Client: An aromatic ring, a phenylalanine on one of the strands, stands out at this site on a DUF1508 domain-containing protein from Actinomycetes. My binder is an antibody Fv, numbered sequentially along each chain.

Target: MAAKFEIYNDAKGEFRFRLKAGNGEVVATGESYKTKSGVINGVDAVKRAAAEAEIDDKTDEKANA

Starting design: VH: QVKLVESGGGVVQPGRSLRLSCEASGFTFSKYLMHWVRQAPGKGLEWVAVIYPSPSIKYYADSVKGRFTISRDNSKNTVFMQMDSLRAEDTAVYYCHREPPDYDDDPDYWGQGTLVTVSS VL: DIQMTQSPSTLSASVGDRVTITCRASQFIYSFLAWYQQKPGKAPKLLIYKASNLQSGVPSRFSGSGSETHFTLTISSLQPDDVATYYCQEDYSTKLTFGQGTKVEIK

Predicted structure:
């Protein structure tokens, strides 16, 4: 089955998304949005950013370099 | 000084086409959802279509789906609606409406409307 | 699809009266409901968003309440300037359905 973004309401009624892989496993979740259009914009932003994003590993930075 | 100006309305026969335009100024147009809302003479408001900042994201009312196409040109600060296979029941004033990203931060804005009359 | 049903269709009241308009959604929409005012020949004007929040610049005699499927718009003391048609609109779905409207008149 194809991967998908699911949009749903949380307990407060705000909008959230989760990304499911083809096997149904949840691989990412978003923060809450106050509007339907907000969460749809958020999903679009993830799709665009993910296509170009590089891994920037902040766990290797020295505190006092 | 937000301003929305619709144009392209007129009188056409059933089965014909019209293209509406809404020219925007006074804000960063590319960041906003834009809507078309219509009102038949003496009737209530009917939501018609929306287009997102990403122009491939669009939704339509069932009454116009397959006949109307919303689009936008962010370089021209303009939203369009191509209306094909027009019917008498499409007769209405068509309003351009800017959806704020968060009602708390921005006012609600509408254009003056443009009249479309579909009659034989 | 979500259907929005307003009542009454027409309301006639005196200046100073308390006016209540109701809106019922055909399904659960949490508090994603707006109220609009429209005067003849003019574009609609937003009054209330998220069921109960007063839009900036709207007189405090307007208030909204309700959640889930049942919502009300109240004008605490009707003024001549409030003669208009009022619409509820759900903004829970992508289709943003309007109610059929309530015309408010002065006796």
């Amino acid at each position: 089955m194809a991967a998908k973004f699911e949009i749903y309401n949380d307990a407060k009624g705000e909008f959230r998304f989760r990304l499911k892989a083809g096997n149904g496993e949840v691989v990412a979740t978003g923060e809450s949005y106050k509007t339907k259009s907000g969460v749809i914009n958020g999903v679009d932003a993830v799709k665009r950013a993910a296509a170009e994003a590089e891994i920037d590993d902040k766990t290797d930075e020295k505190a006092n370099a | 000084q937000v301003k929305l100006v619709e144009s392209g309305g007129g009188v056409v026969q059933p089965g014909r086409s019209l293209r509406l335009s809404c020219e925007a100024s006074g804000f960063t147009f590319s960041k906003y959802l834009m809507h078309w809302v219509r009102q038949a003479p003496g009737k209530g408001l009917e939501w018609v279509a929306v287009i997102y900042p990403s122009p491939s994201i669009k939704y339509y009312a069932d009454s116009v789906k397959g006949r109307f196409t919303i689009s936008r040109d962010n370089s021209k600060n303009t939203v369009f609606m191509q209306m094909d296979s027009l019917r008498a029941e499409d007769t209405a004033v068509y309003y351009c409406h800017r959806e704020p990203p968060d009602y708390d931060d921005d006012p609600d804005y509408w254009g003056q409307g443009t009249l479309v009359t579909v009659s034989s | 699809d979500i259907q929005m049903t307003q009542s009454p269709s027409t309301l006639s009241a005196s200046v100073g009266d308390r006016v209540t308009i109701t809106c019922r959604a055909s399904q659960f929409i949490y508090s994603f409901l707006a109220w609009y005012q429209q005067k003849p020949g003019k574009a609609p004007k937003l009054l209330i968003y998220k069921a109960s929040n007063l839009q900036s610049g709207v007189p405090s005699r307007f208030s909204g309440s309700g959640s889930e499927t049942h919502f009300t718009l109240t004008i605490s003391s009707l003024q001549p300037d409030d003669v208009a048609t009022y619409y509820c609109q759900e903004d829970y779905s992508t289709k943003l359905t309007f109610g059929q409207g309530t015309k408010v008149e002065i006796k």

How do they meet?

Consultant: The light chain covers target Phe15 and nearby Asn9 and Gly13, while the heavy chain lies along the helix carrying Ser37, Ile40, Asn41 and Asp44. All the structures and binding effects I describe are computed, and none is measured in a laboratory.

Client: What does light-chain F32W with T94E do?

Consultant: Predicted binding is reduced. Phe32 in CDR-L1 rests against target Gly13 and Phe15, while Thr94 in CDR-L3 grazes Lys36 and Ile40. The variant has no reliable placement, so I cannot separate the added bulk from the added charge.

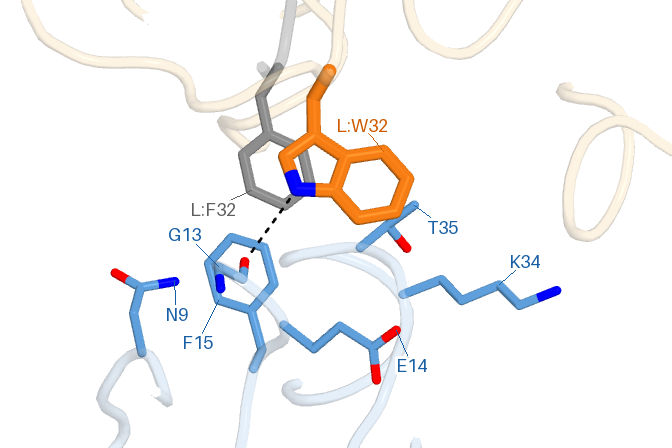
Light-chain F32W near target Gly13 and Phe15, with the old side chain gray, the new one orange and target residues blue. Dashes in these pictures mark polar contacts in a single prediction; the description keeps to bonds found in a majority of the models.

Client: And heavy-chain S54G with light-chain F32E?

Consultant: This is expected to be a weaker binder, with an uncertain pose. Glycine removes the CDR-H2 hydroxyl that hydrogen-bonds to target Arg48, and glutamate puts charge where a ring meets Phe15. Either could hurt.

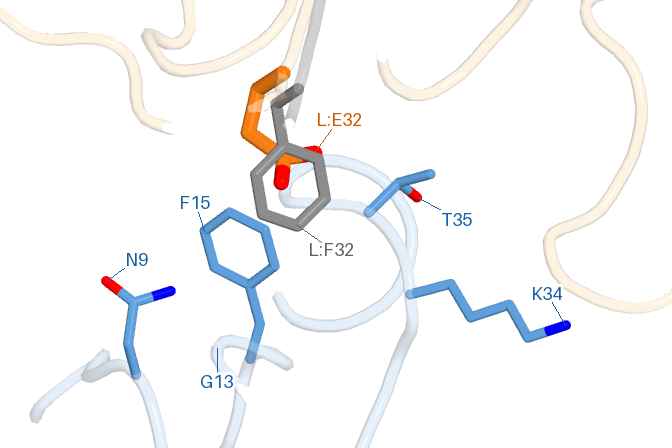
Light-chain F32E beside target Gly13 and Phe15.

Client: How about heavy-chain Y59F with light-chain Y92M?

Consultant: Predicted binding is weaker. Tyr59 in CDR-H2 touches target Ile40. Tyr92 in CDR-L3 lies against Asn9 and Phe15, hydrogen-bonds to Asn9, and bonds through its backbone to Lys36. Both hydroxyls and one ring go, but no dependable pose shows which matters.

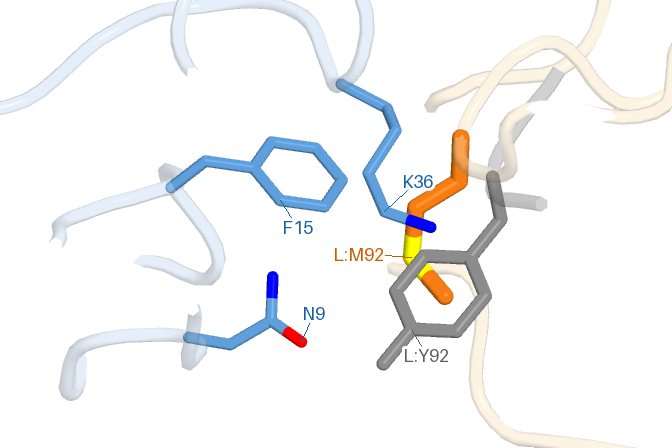
Light-chain Y92M, laid onto the earlier pose, with target Asn9, Phe15 and Lys36.

Client: What about heavy-chain Y52L with light-chain Y30H?

Consultant: The pair reduces predicted binding. Tyr52 in CDR-H2 spans target Ser37, Ile40 and Asn41, and Tyr30 in CDR-L1 covers Asn9 and Gly13. Smaller side chains may cover less, though the variant's position is unresolved.

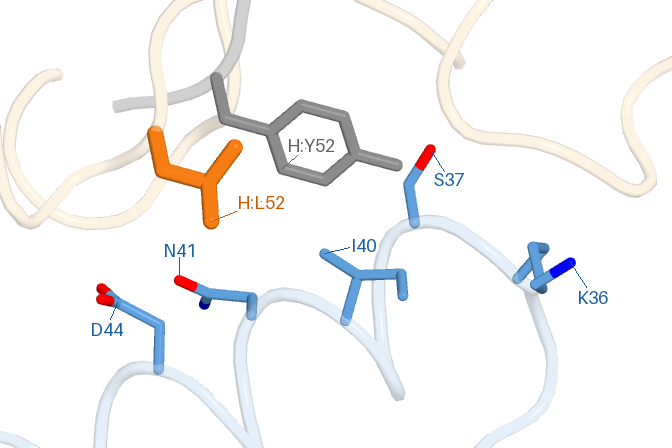
Heavy-chain Y52L with target Ser37, Ile40 and Asn41.

Client: And heavy-chain I57L with light-chain Y30Q?

Consultant: I expect a weaker binder. Ile57 in CDR-H2 sits against target Ile40 and Asp44. Leucine branches differently, and glutamine removes the ring over Gly13, but without a trustworthy pose neither can be singled out.

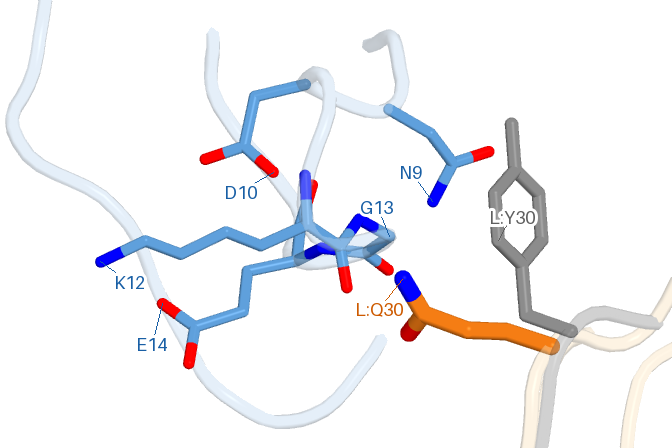
Light-chain Y30Q, laid onto the earlier pose, near target Asn9 and Gly13.

Client: What does heavy-chain S54N do alone?

Consultant: Predicted binding is improved. Serine's hydrogen bond to target Arg48 gives way to a hydrogen bond and packing with Asp44. The longer amide seems well suited to donating to that carboxylate. This becomes the best design so far, on which the next trial builds.

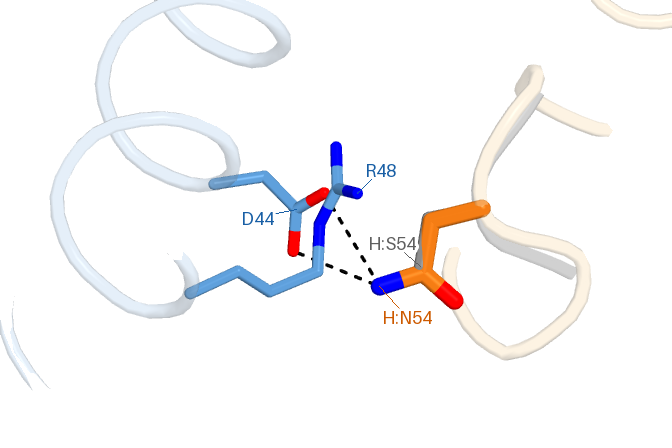
Heavy-chain S54N with target Asp44 and Arg48.

Client: And heavy-chain I57N?

Consultant: Predicted binding is much weaker, and the pose becomes unreliable. Asparagine is similar in size to isoleucine but polar, so it probably makes a poor partner for the hydrophobic target Ile40.

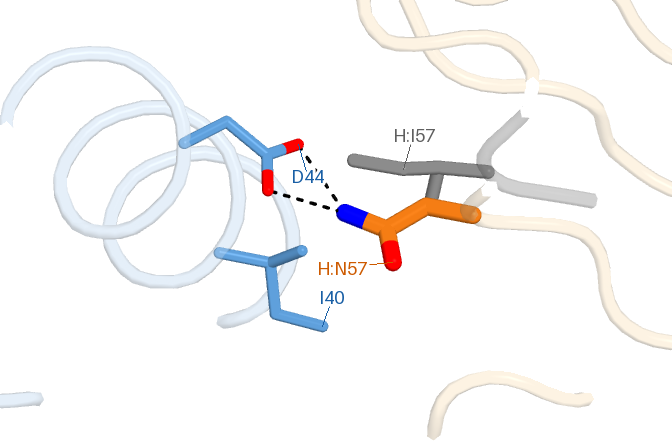
Heavy-chain I57N near target Ile40 and Asp44.

Client: How does light-chain F32Y with L96W fare?

Consultant: It is expected to be a stronger binder, and both mutations carry forward. Tyr32 keeps the packing on target Gly13 and Phe15, adds contact with Lys34, and hydrogen-bonds to the backbones of Gly13 and Lys34. Position 96 in CDR-L3 makes no lasting target contact before or after. The new hydroxyl is a plausible explanation, though Trp96 could act indirectly.

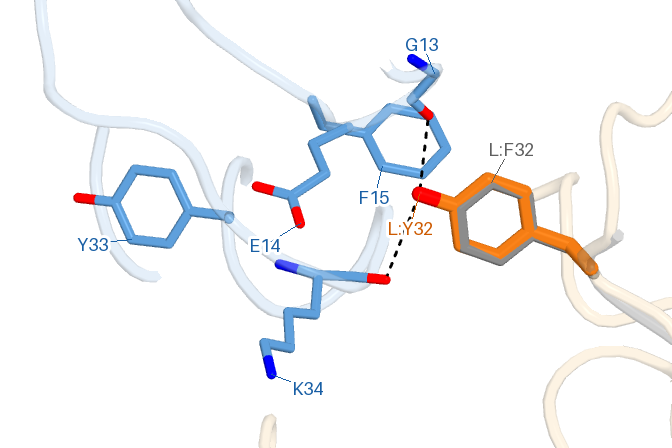
Light-chain F32Y with target Gly13, Phe15 and Lys34.

Client: And heavy-chain L33V with light-chain Y30W?

Consultant: Predicted binding is stronger, making this the best design so far. Trp30 retains target Asn9 and Gly13 and also reaches Lys12 in the loop. In CDR-H1, Leu33 rests on Ser37, whereas Val33 only brushes Ser37 and Asn41. The broader ring may explain the gain, but the mutations come together.

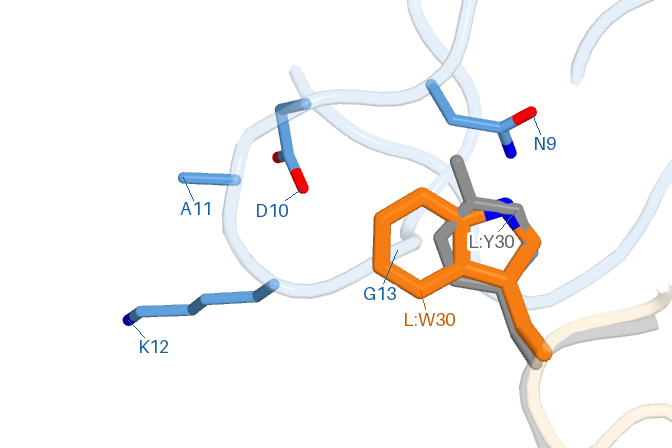
Light-chain Y30W with target Asn9, Lys12 and Gly13.

Client: What about heavy-chain V33T with light-chain Y92S?

Consultant: Predicted binding is sharply reduced. Thr33 gains a hydrogen bond to target Ser37, but Ser92 loses Asn9 and Phe15, keeping only the backbone bond to Lys36. The missing ring probably outweighs the new bond.

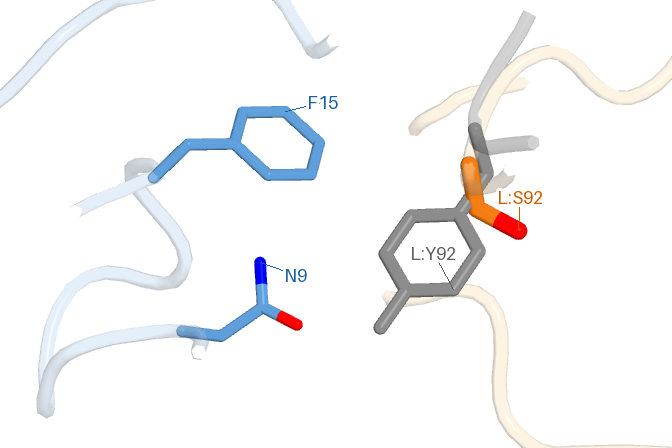
Light-chain Y92S with target Asn9 and Phe15.

Client: And heavy-chain N54H with light-chain W30Y?

Consultant: That gives weaker predicted binding. His54 touches target Asp44 and Arg48, but its hydrogen bond goes to Arg48 instead of Asp44. Tyr30 gives up Lys12. Both changes undo contacts gained earlier, so either may contribute.

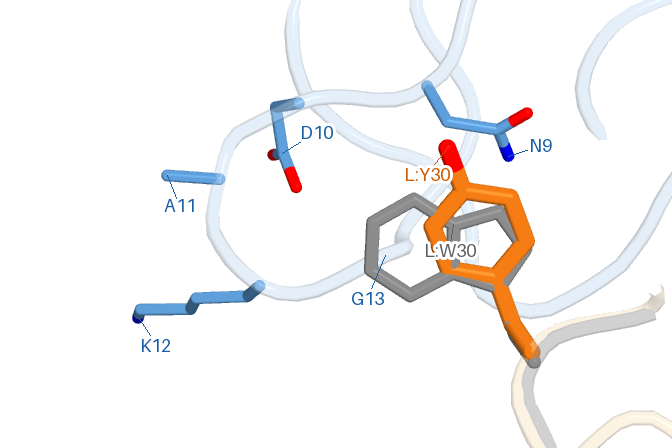
Light-chain W30Y with target Asn9, Lys12 and Gly13.

Client: What does light-chain Y32K do?

Consultant: It reduces predicted binding. In the best design so far, Tyr32 lies against target Gly13 and Phe15 and bonds to the Gly13 backbone. Lysine trades all this for a bond to the Lys34 backbone, suggesting that a flexible, charged chain cannot replace the ring's flat face.

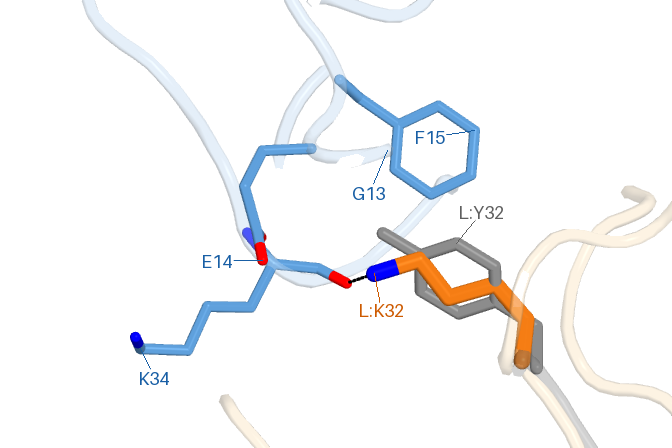
Light-chain Y32K with target Gly13, Phe15 and Lys34.

Client: How about light-chain Y92D with S93E?

Consultant: This is expected to be a far weaker binder. Asp92 keeps the backbone bond to target Lys36 but loses Asn9 and Phe15. Glu93, like the serine, only skims Lys36, so negative charge near that lysine appears not to compensate.

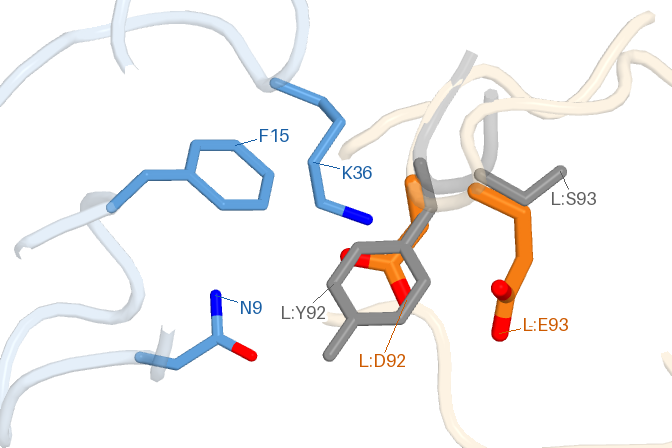
Light-chain Y92D and S93E with target Asn9, Phe15 and Lys36.

Client: And heavy-chain Y52S with P53V?

Consultant: Predicted binding is weaker. Ser52 hydrogen-bonds to target Asn41 but loses tyrosine's broad contact with the helix, while Val53 touches Asn41 as proline does. Heavy-chain Val33, Tyr59 and Asp102 pick up Ser37, Ile40 and Lys34 respectively, apparently not enough. Removing proline may also loosen the loop.

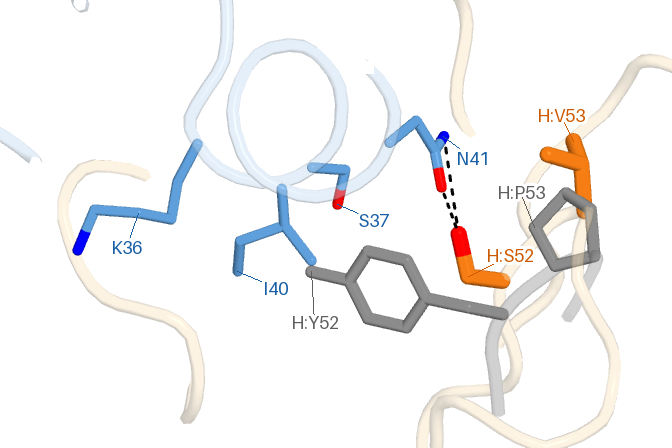
Heavy-chain Y52S and P53V with target Ser37, Ile40 and Asn41.

Client: What about light-chain D91R with Y92R?

Consultant: Predicted binding is reduced. Arg92 preserves the Phe15 contact and the bonds to target Asn9 and Lys36, but not the packing on Asn9. Position 91 loses its faint contact with Lys36, and light-chain Trp30 loses Lys12. Arginine seems to imitate tyrosine only partly, and added positive charge near lysines may also cost something.

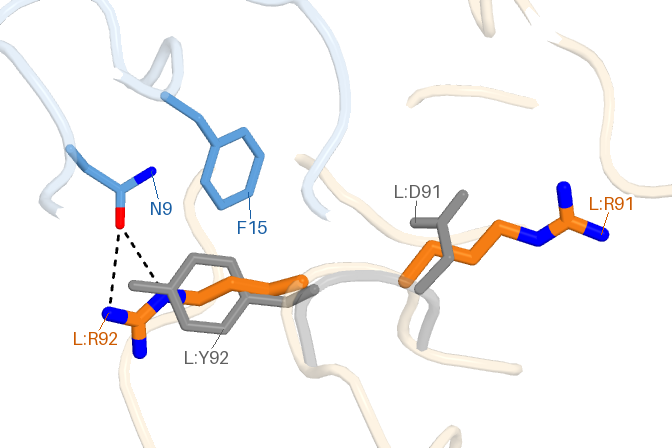
Light-chain Y92R and D91R with target Asn9 and Phe15.

Client: And light-chain Y92N alone?

Consultant: Predicted binding is greatly reduced. Asparagine still touches target Phe15 and keeps the backbone bond to Lys36, but loses both packing and hydrogen bonding with Asn9. This isolates position 92 and suggests that reaching Asn9 matters.

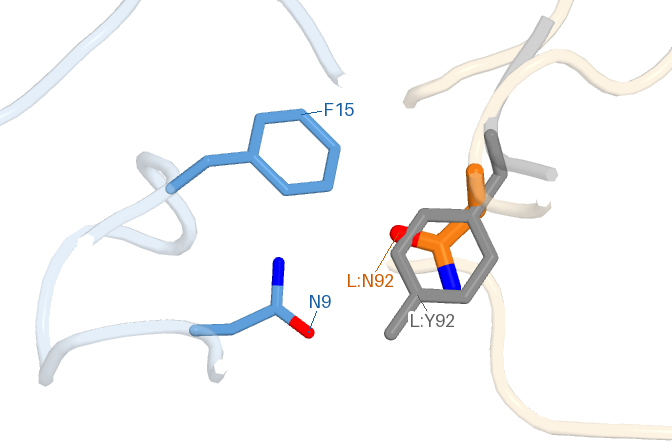
Light-chain Y92N with target Asn9 and Phe15.

Client: How does heavy-chain I57W with light-chain W30T fare?

Consultant: I expect a much weaker binder. Trp57 retains target Ile40 and Asp44 and adds a hydrogen bond to Asp44, while heavy-chain Val33 gains Ser37. However, Thr30 loses Lys12 and hardly reaches Asn9 or Gly13, and light-chain Tyr32 shifts from Gly13 to Lys34. Uncovering that loop is the likelier cause.

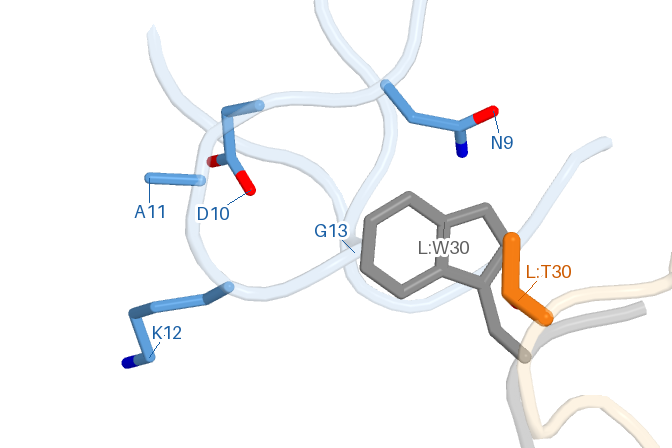
Light-chain W30T with target Asn9, Lys12 and Gly13.

Client: And heavy-chain E99G with light-chain K50Y?

Consultant: The pair has weaker predicted binding. Glycine removes the hydrogen bond from Glu99 in CDR-H3 to target Ser37. Position 50 in CDR-L2 merely swaps a glancing contact with Lys34 for one with Lys12. The lost bond may be responsible, though it is not isolated.

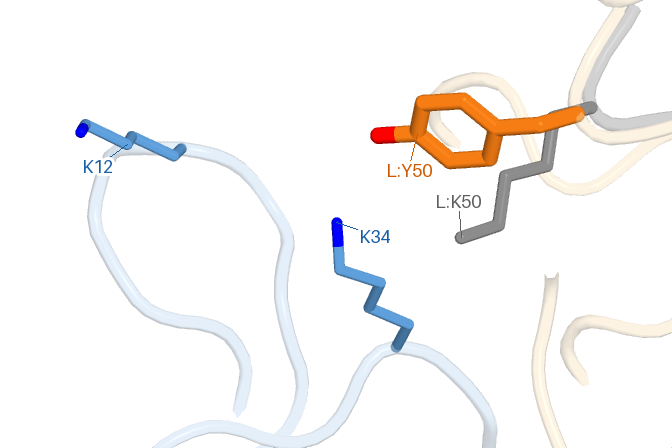
Light-chain K50Y with target Lys12 and Lys34.

Client: Which design is best overall?

Consultant: The one carrying heavy-chain L33V and S54N with light-chain Y30W, F32Y and L96W. Its predicted binding is far stronger than the starting design's, with moderate confidence in the modelled interface.

Final design: VH: QVKLVESGGGVVQPGRSLRLSCEASGFTFSKYVMHWVRQAPGKGLEWVAVIYPNPSIKYYADSVKGRFTISRDNSKNTVFMQMDSLRAEDTAVYYCHREPPDYDDDPDYWGQGTLVTVSS VL: DIQMTQSPSTLSASVGDRVTITCRASQFIWSYLAWYQQKPGKAPKLLIYKASNLQSGVPSRFSGSGSETHFTLTISSLQPDDVATYYCQEDYSTKWTFGQGTKVEIK

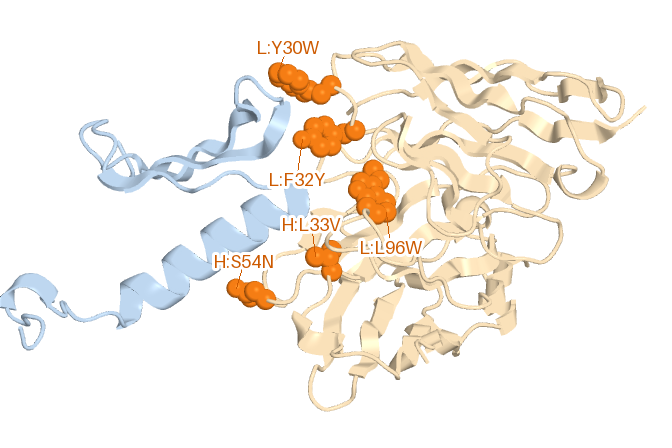
The final complex, with the target pale blue, the binder pale orange and side chains that differ from the start as orange spheres.

Client: What does this target want from a binder?

Consultant: The predictions favor broad aromatic side chains around target Asn9, Lys12, Gly13 and Phe15: light-chain Trp30 covering the loop, Tyr32 bonding to the Gly13 backbone, and Tyr92 reaching both Asn9 and Phe15. Along the target helix, they favor hydrophobic heavy-chain Ile57 against Ile40 and the neutral amide of Asn54 at Asp44. Designs keeping the heavy-chain Tyr52 ring and the Glu99 bond to Ser37 also fare better, though that evidence comes from paired mutations.

They disfavor small or charged replacements for those rings, especially short polar side chains at light-chain 92, and asparagine at heavy-chain 57. In these trials, a new hydrogen bond does not make up for lost aromatic packing.